# Fitting a nanobody to a DUF1778 domain-containing protein

The site on this bacterial DUF1778 domain-containing protein mixes oily side chains with acidic and basic ones, spread over helices and strands. A binder must cover the oily surface without stranding charged groups away from water.

Target sequence: MDNKTKIIAAYGVKEGKGKALVFEADLANKEDADFATDLEAVSATKPQNLQEFITRLVEVQKMPKQ

Starting nanobody (VHH): QVQLVESGGGLVQAGGSLRLSCAASGSTISGYAMGWYRQAPGKQRDFLAVILVGGKTLYADSVKGRFTISRDNAKNTAYLQMNSLKVEDTAVYYCAAIDEDRPGITYWGQGTQVTVSS

In silico complex, binder last:
Amino acid sequence: MDNKTKIIAAYGVKEGKGKALVFEADLANKEDADFATDLEAVSATKPQNLQEFITRLVEVQKMPKQ
Amino acid sequence: QVQLVESGGGLVQAGGSLRLSCAASGSTISGYAMGWYRQAPGKQRDFLAVILVGGKTLYADSVKGRFTISRDNAKNTAYLQMNSLKVEDTAVYYCAAIDEDRPGITYWGQGTQVTVSS
């Protein structure tokens, strides 16, 4: 069995519809788990398009996690 | 500034595979997220995949399991491996370099045609 977890982020969400971004994470790996957390945080800001998503993701990744 | 040239497109039968290349010049791609998009006639440009500076990859749900993005910073090139191609994958494919340090700055290639016949 593959023990990777499928993490789905989204952009362009309107009326329950949006575009999905798929990341397969090994949640036992800290780097993957941190990245999955960053994806979820960016999705929650409801970016309108992919460029906004990536811009916000880069900003979140620069923030300390420790 | 970065110049991007896509290659590897062409005519392929459904079920087949193609590997697209995106050769960069003018700057190293090591500081850029590299993305692939496509646009069919009369439709908007669709996101397919992105590989970030740190190596993490994100895919559109529509291509999961069939397409694989990769990069080789030493060759200054990004790749899109496309397997199990379908007629609906017919489009012009574009690569993009997204500046992670200067948000909103994106460089685009001129595109390469992929045609999938049944």

All structures and binding effects here are computed, not measured. Residues are numbered sequentially along each chain, without an antibody numbering scheme. Each trial mutates the nanobody and is compared with the best design so far.

## Trial 1: Leu58→Val

Problem: What does Leu58→Val in CDR2 do to affinity?

Solution: It lowers predicted affinity, and the starting design stays. Leucine lies against target Phe23, Phe35 and Leu39. Valine keeps Phe35 and meets Leu21 but loses the other two. Despite new contacts elsewhere, it seems too short for this hydrophobic patch.

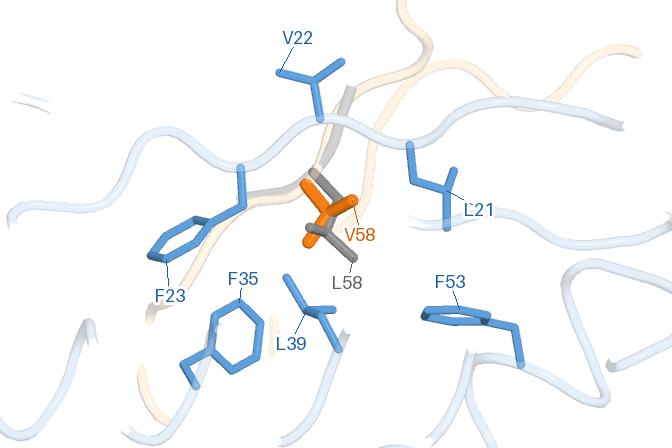
Leu58→Val near target Leu21, Phe23, Phe35 and Leu39, with the old side chain gray, the new one orange and target residues blue. Throughout, dashed lines are the polar contacts of just the one model drawn; only those that persist from model to model count as bonds in the text.

## Trial 2: Leu52→Asp

Problem: Does Leu52→Asp in CDR2 favour or disfavour binding?

Solution: It strongly disfavours predicted binding and is dropped. Leucine rests against target Phe35, whereas the aspartate variant cannot be placed reliably. A carboxylate probably loses water here with little in return.

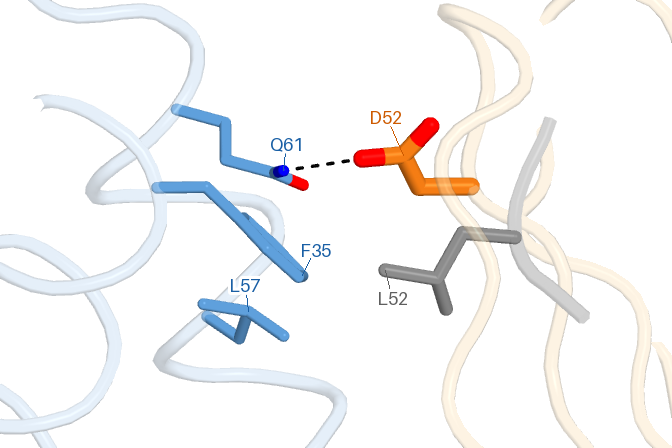
Leu52→Asp near target Phe35, Leu57 and Gln61.

## Trial 3: Ala33→Leu

Problem: Does Ala33→Leu in CDR1 damage the interface?

Solution: No, binding is predicted to benefit, and this becomes the best design so far. Alanine makes no lasting contact, while leucine reaches target Val58, plausibly burying more oily surface. Binder Glu100 leaves Val58 and gains a backbone hydrogen bond to target Lys62.

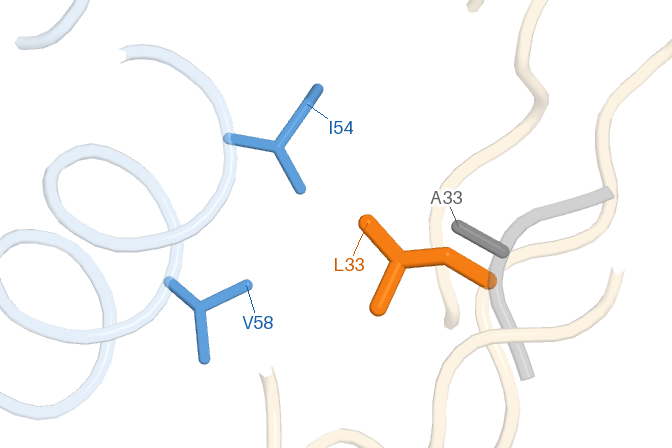
Ala33→Leu near target Ile54 and Val58.

## Trial 4: Tyr59→Trp

Problem: What does Tyr59→Trp in CDR2 do to affinity?

Solution: Nothing meaningful; predicted affinity holds steady, and tyrosine stays. Both residues hydrogen-bond to target Val22 backbone to backbone, which needs no particular ring. Tryptophan also leans on Val22, but binder Lys64 loses that contact, perhaps cancelling any gain.

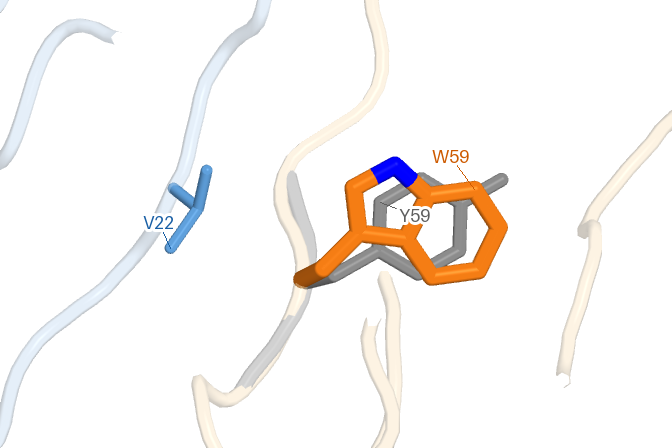
Tyr59→Trp beside target Val22.

## Trial 5: Leu58→Asp

Problem: Does Leu58→Asp in CDR2 favour or disfavour binding?

Solution: It strongly disfavours predicted binding, so leucine stays. No dependable binding arrangement emerges. Leucine's partners, target Phe23, Phe35 and Leu39, offer nothing to neutralise a charge, and aspartate probably sacrifices their packing too.

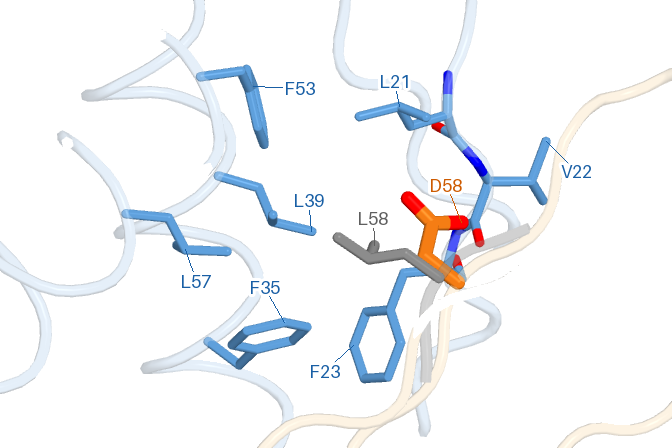
Leu58→Asp, laid onto the earlier design's pose, near target Phe23, Phe35 and Leu39.

## Trial 6: Leu33→Ile

Problem: Does Leu33→Ile in CDR1 damage the interface?

Solution: No, predicted binding holds, and leucine stays. Isoleucine only grazes target Ile54 and Val58, where leucine sits firmly against Val58. Binder Glu100 regains Val58, which may compensate.

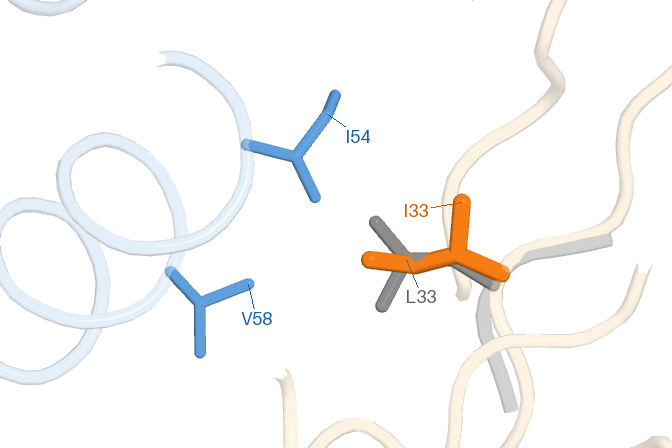
Leu33→Ile near target Ile54 and Val58.

## Trial 7: Asp101→Glu

Problem: What does Asp101→Glu in CDR3 do to affinity?

Solution: Predicted affinity is about the same, and aspartate stays. Either acid forms a salt bridge with target Lys62, whose flexibility may absorb the extra length. Binder Glu100 trades its Lys62 hydrogen bond for contact with target Val58.

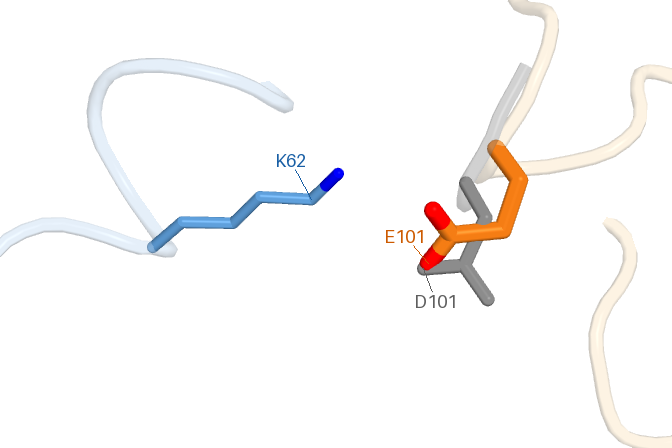
Asp101→Glu beside target Lys62.

## Trial 8: Leu33→Asn, Thr57→Leu and Leu58→Val

Problem: Do Leu33→Asn in CDR1, with Thr57→Leu and Leu58→Val in CDR2, favour or disfavour binding?

Solution: Together they strongly disfavour predicted binding, and none is kept. Polar Asn33 gives up target Val58 and merely brushes Ile54. Position 57 skims target Val22 and Phe23 either way, while Val58 of the binder again loses target Phe23 and Leu39. That mutation is unfavourable alone; the others' shares are unresolved.

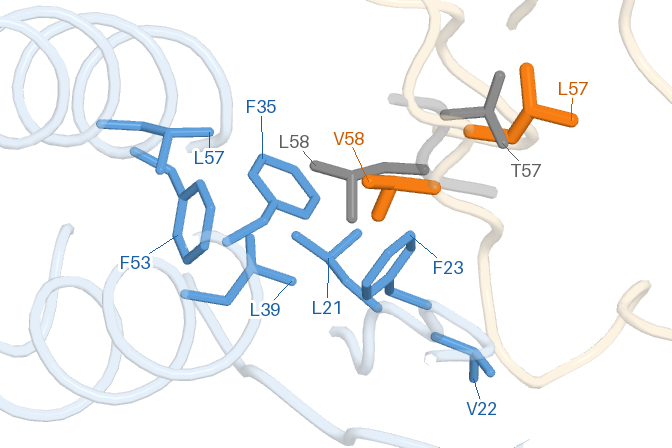
Leu58→Val and Thr57→Leu near target Leu21, Val22, Phe23, Phe35 and Leu39.

## Trial 9: Asp101→Leu

Problem: Does Asp101→Leu in CDR3 damage the interface?

Solution: No, predicted binding holds, and aspartate stays. Leucine finds no stable partner, and both the salt bridge and binder Glu100's hydrogen bond to target Lys62 disappear. These links apparently add little, perhaps because water competes for them.

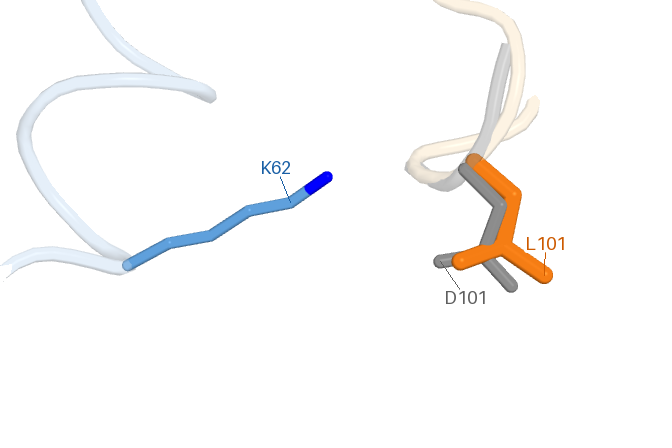
Asp101→Leu near target Lys62.

## Trial 10: Thr57→Val

Problem: What does Thr57→Val in CDR2 do to affinity?

Solution: Predicted affinity hardly moves, and the mutation is not kept. Both residues only skim target Val22 and Phe23, so exchanging a hydroxyl for a methyl probably goes unfelt.

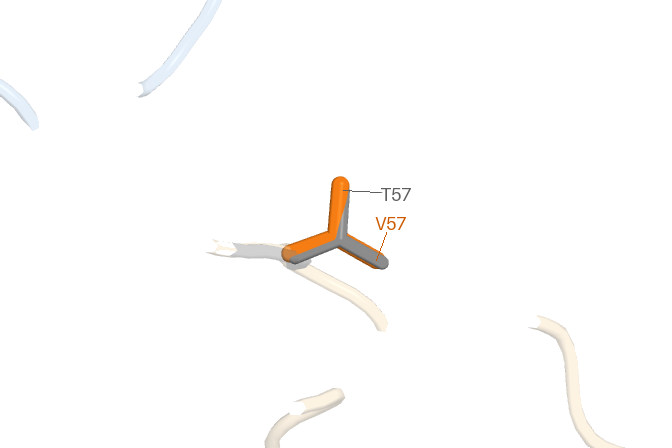
Thr57→Val, with no target residue close enough to be drawn.

## Trial 11: Glu100→Asp

Problem: Does Glu100→Asp in CDR3 favour or disfavour binding?

Solution: It favours predicted binding and joins Leu33 in the best design so far. Both acids make the backbone hydrogen bond to target Lys62, so the contacts do not explain the gain.

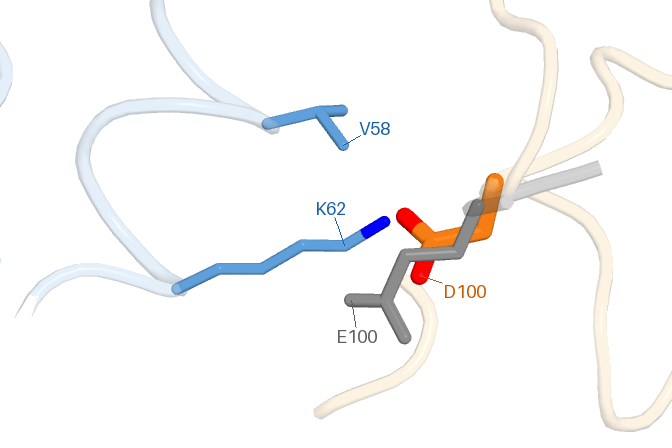
Glu100→Asp near target Val58 and Lys62.

## Trial 12: Gly54→Thr, Thr57→Ile and Thr106→Tyr

Problem: Do Gly54→Thr and Thr57→Ile in CDR2, with Thr106→Tyr in CDR3, damage the interface?

Solution: No, binding is predicted to benefit, and all three carry forward. Binder positions 54 and 106 previously have no lasting contact; now Thr54 grazes target Gln61 and Tyr106 lies against target Gln51. Ile57, like threonine, only brushes target Val22 and Phe23. The wider coverage may help, but no single mutation can be credited.

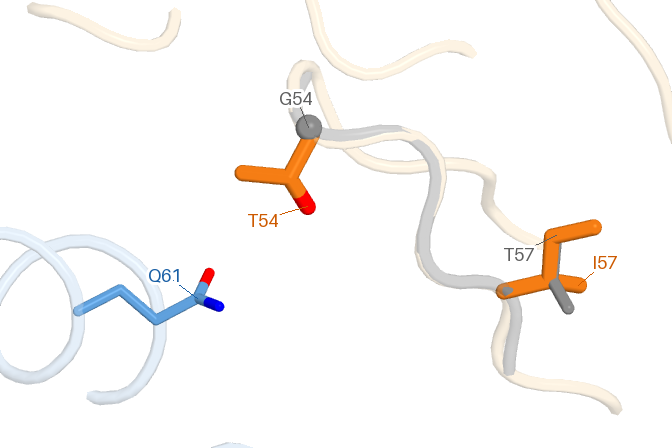
Thr57→Ile and Gly54→Thr, shown with target Gln61.

## Trial 13: Leu52→Tyr

Problem: What does Leu52→Tyr in CDR2 do to affinity?

Solution: It sharply lowers predicted affinity, so leucine stays. Tyrosine keeps target Phe35 and adds Leu57 and Gln61, so lost contacts are not the explanation. Its bulk or hydroxyl may fit poorly; with aspartate's result, this suggests a need for a compact, nonpolar group.

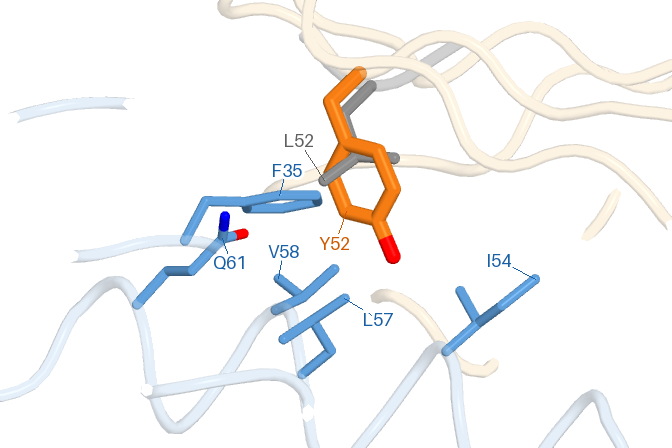
Leu52→Tyr near target Phe35, Leu57 and Gln61.

## Trial 14: Leu52→Glu, Ile98→Leu and Tyr106→Met

Problem: Do Leu52→Glu in CDR2, with Ile98→Leu and Tyr106→Met in CDR3, favour or disfavour binding?

Solution: Together they strongly disfavour predicted binding and are dropped. The original residues meet target Phe35, Ile54 and Gln51, respectively; the variant's placement is too uncertain to interpret. Given aspartate's result, the charge at 52 is a suspect, though it is not isolated here.

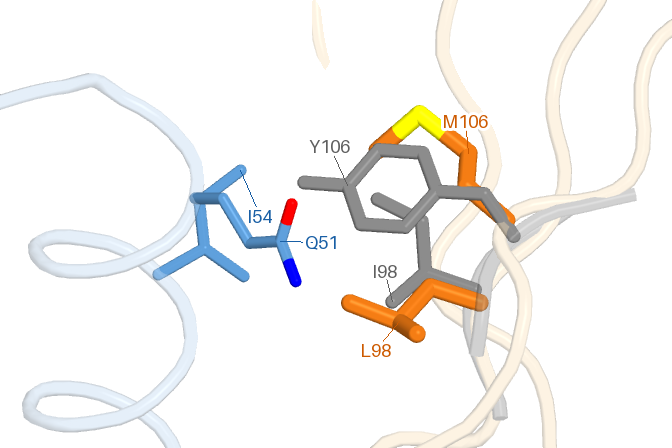
Tyr106→Met and Ile98→Leu, laid onto the earlier design's pose, near target Gln51 and Ile54.

## Trial 15: Lys56→Trp

Problem: Does Lys56→Trp in CDR2 damage the interface?

Solution: Yes, predicted binding suffers, and lysine stays. Lysine runs along target Phe23, Glu31 and Phe35 and forms a salt bridge with Asp32. Tryptophan touches all of these, and binder Leu52 gains target Leu57, but the charge pairing is lost, probably at a cost.

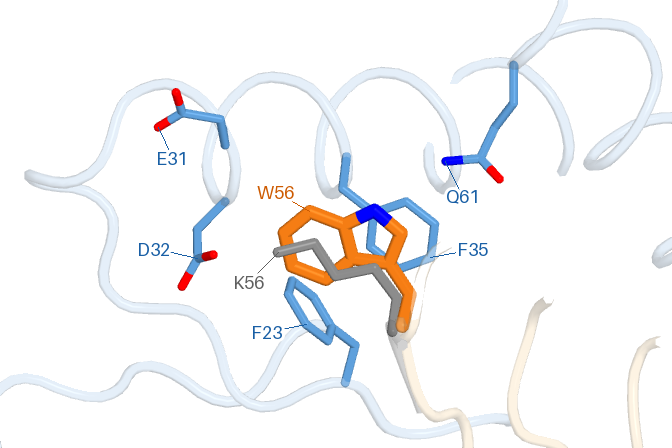
Lys56→Trp among target Phe23, Glu31, Asp32 and Phe35.

## Trial 16: Lys56→Val

Problem: What does Lys56→Val in CDR2 do to affinity?

Solution: It greatly lowers predicted affinity and is dropped. Valine keeps target Phe23 and Phe35 but loses Glu31 and the Asp32 salt bridge. Lacking both reach and charge may explain why it fares worse than tryptophan.

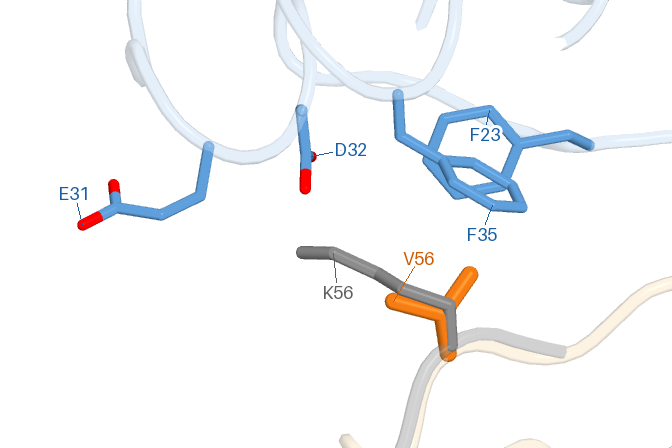
Lys56→Val near target Phe23, Glu31, Asp32 and Phe35.

## Trial 17: Lys56→Ile, Leu58→Trp and Asp100→Glu

Problem: Do Lys56→Ile and Leu58→Trp in CDR2, with Asp100→Glu in CDR3, favour or disfavour binding?

Solution: Together they strongly disfavour predicted binding, and none is kept. No trustworthy complex emerges. Isoleucine cannot form a salt bridge with target Asp32, tryptophan may crowd target Phe23, Phe35 and Leu39, and glutamate reverses an earlier gain beside target Lys62. Their effects cannot be separated.

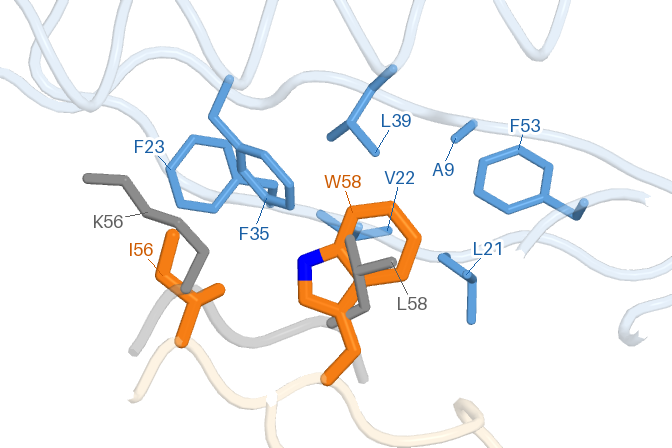
Leu58→Trp and Lys56→Ile, laid onto the earlier design's pose, near target Phe23, Phe35 and Leu39.

## The final design

The best design overall comes from trial 12 and carries Ala33→Leu, Gly54→Thr, Thr57→Ile, Glu100→Asp and Thr106→Tyr. Its interface is confidently modelled, and its predicted binding is far better than the starting nanobody's.

Final sequence: QVQLVESGGGLVQAGGSLRLSCAASGSTISGYLMGWYRQAPGKQRDFLAVILVTGKILYADSVKGRFTISRDNAKNTAYLQMNSLKVEDTAVYYCAAIDDDRPGIYYWGQGTQVTVSS

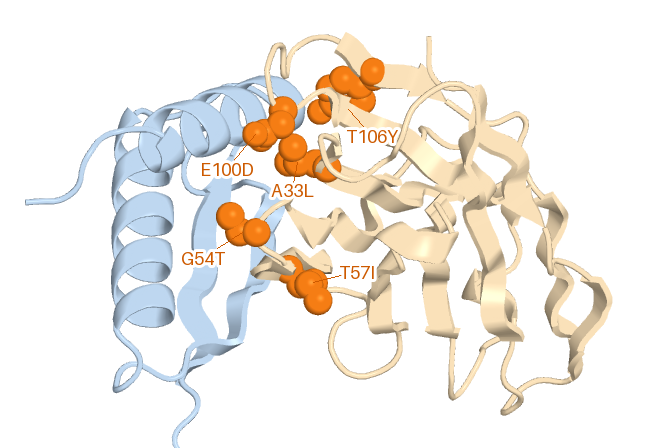
The final complex, with the target pale blue, the binder pale orange and side chains that differ from the start as orange spheres.

## What this target wants from a binder

The predictions favour a close fit around target Phe23, Phe35 and Leu39: leucine at binder positions 52 and 58, and lysine at 56, whose chain covers the aromatic rings while its charge meets target Asp32. They also favour leucine or isoleucine at binder 33, facing target Val58, and aspartate over glutamate at binder 100. Binder Thr54, Ile57 and Tyr106 are supported only as a set.

Binder Tyr37 and Phe47 against target Leu50, Ile98 against target Ile54, and Pro103 against target Thr55 add modelled packing, though none is tested alone. Binder positions 57, 59 and 101 tolerate the single substitutions tried.

The predictions argue against acids at binder 52 or 58, tyrosine at 52, a shorter side chain at 58, and losing the positive charge at 56. Extra contacts alone do not ensure better predicted binding.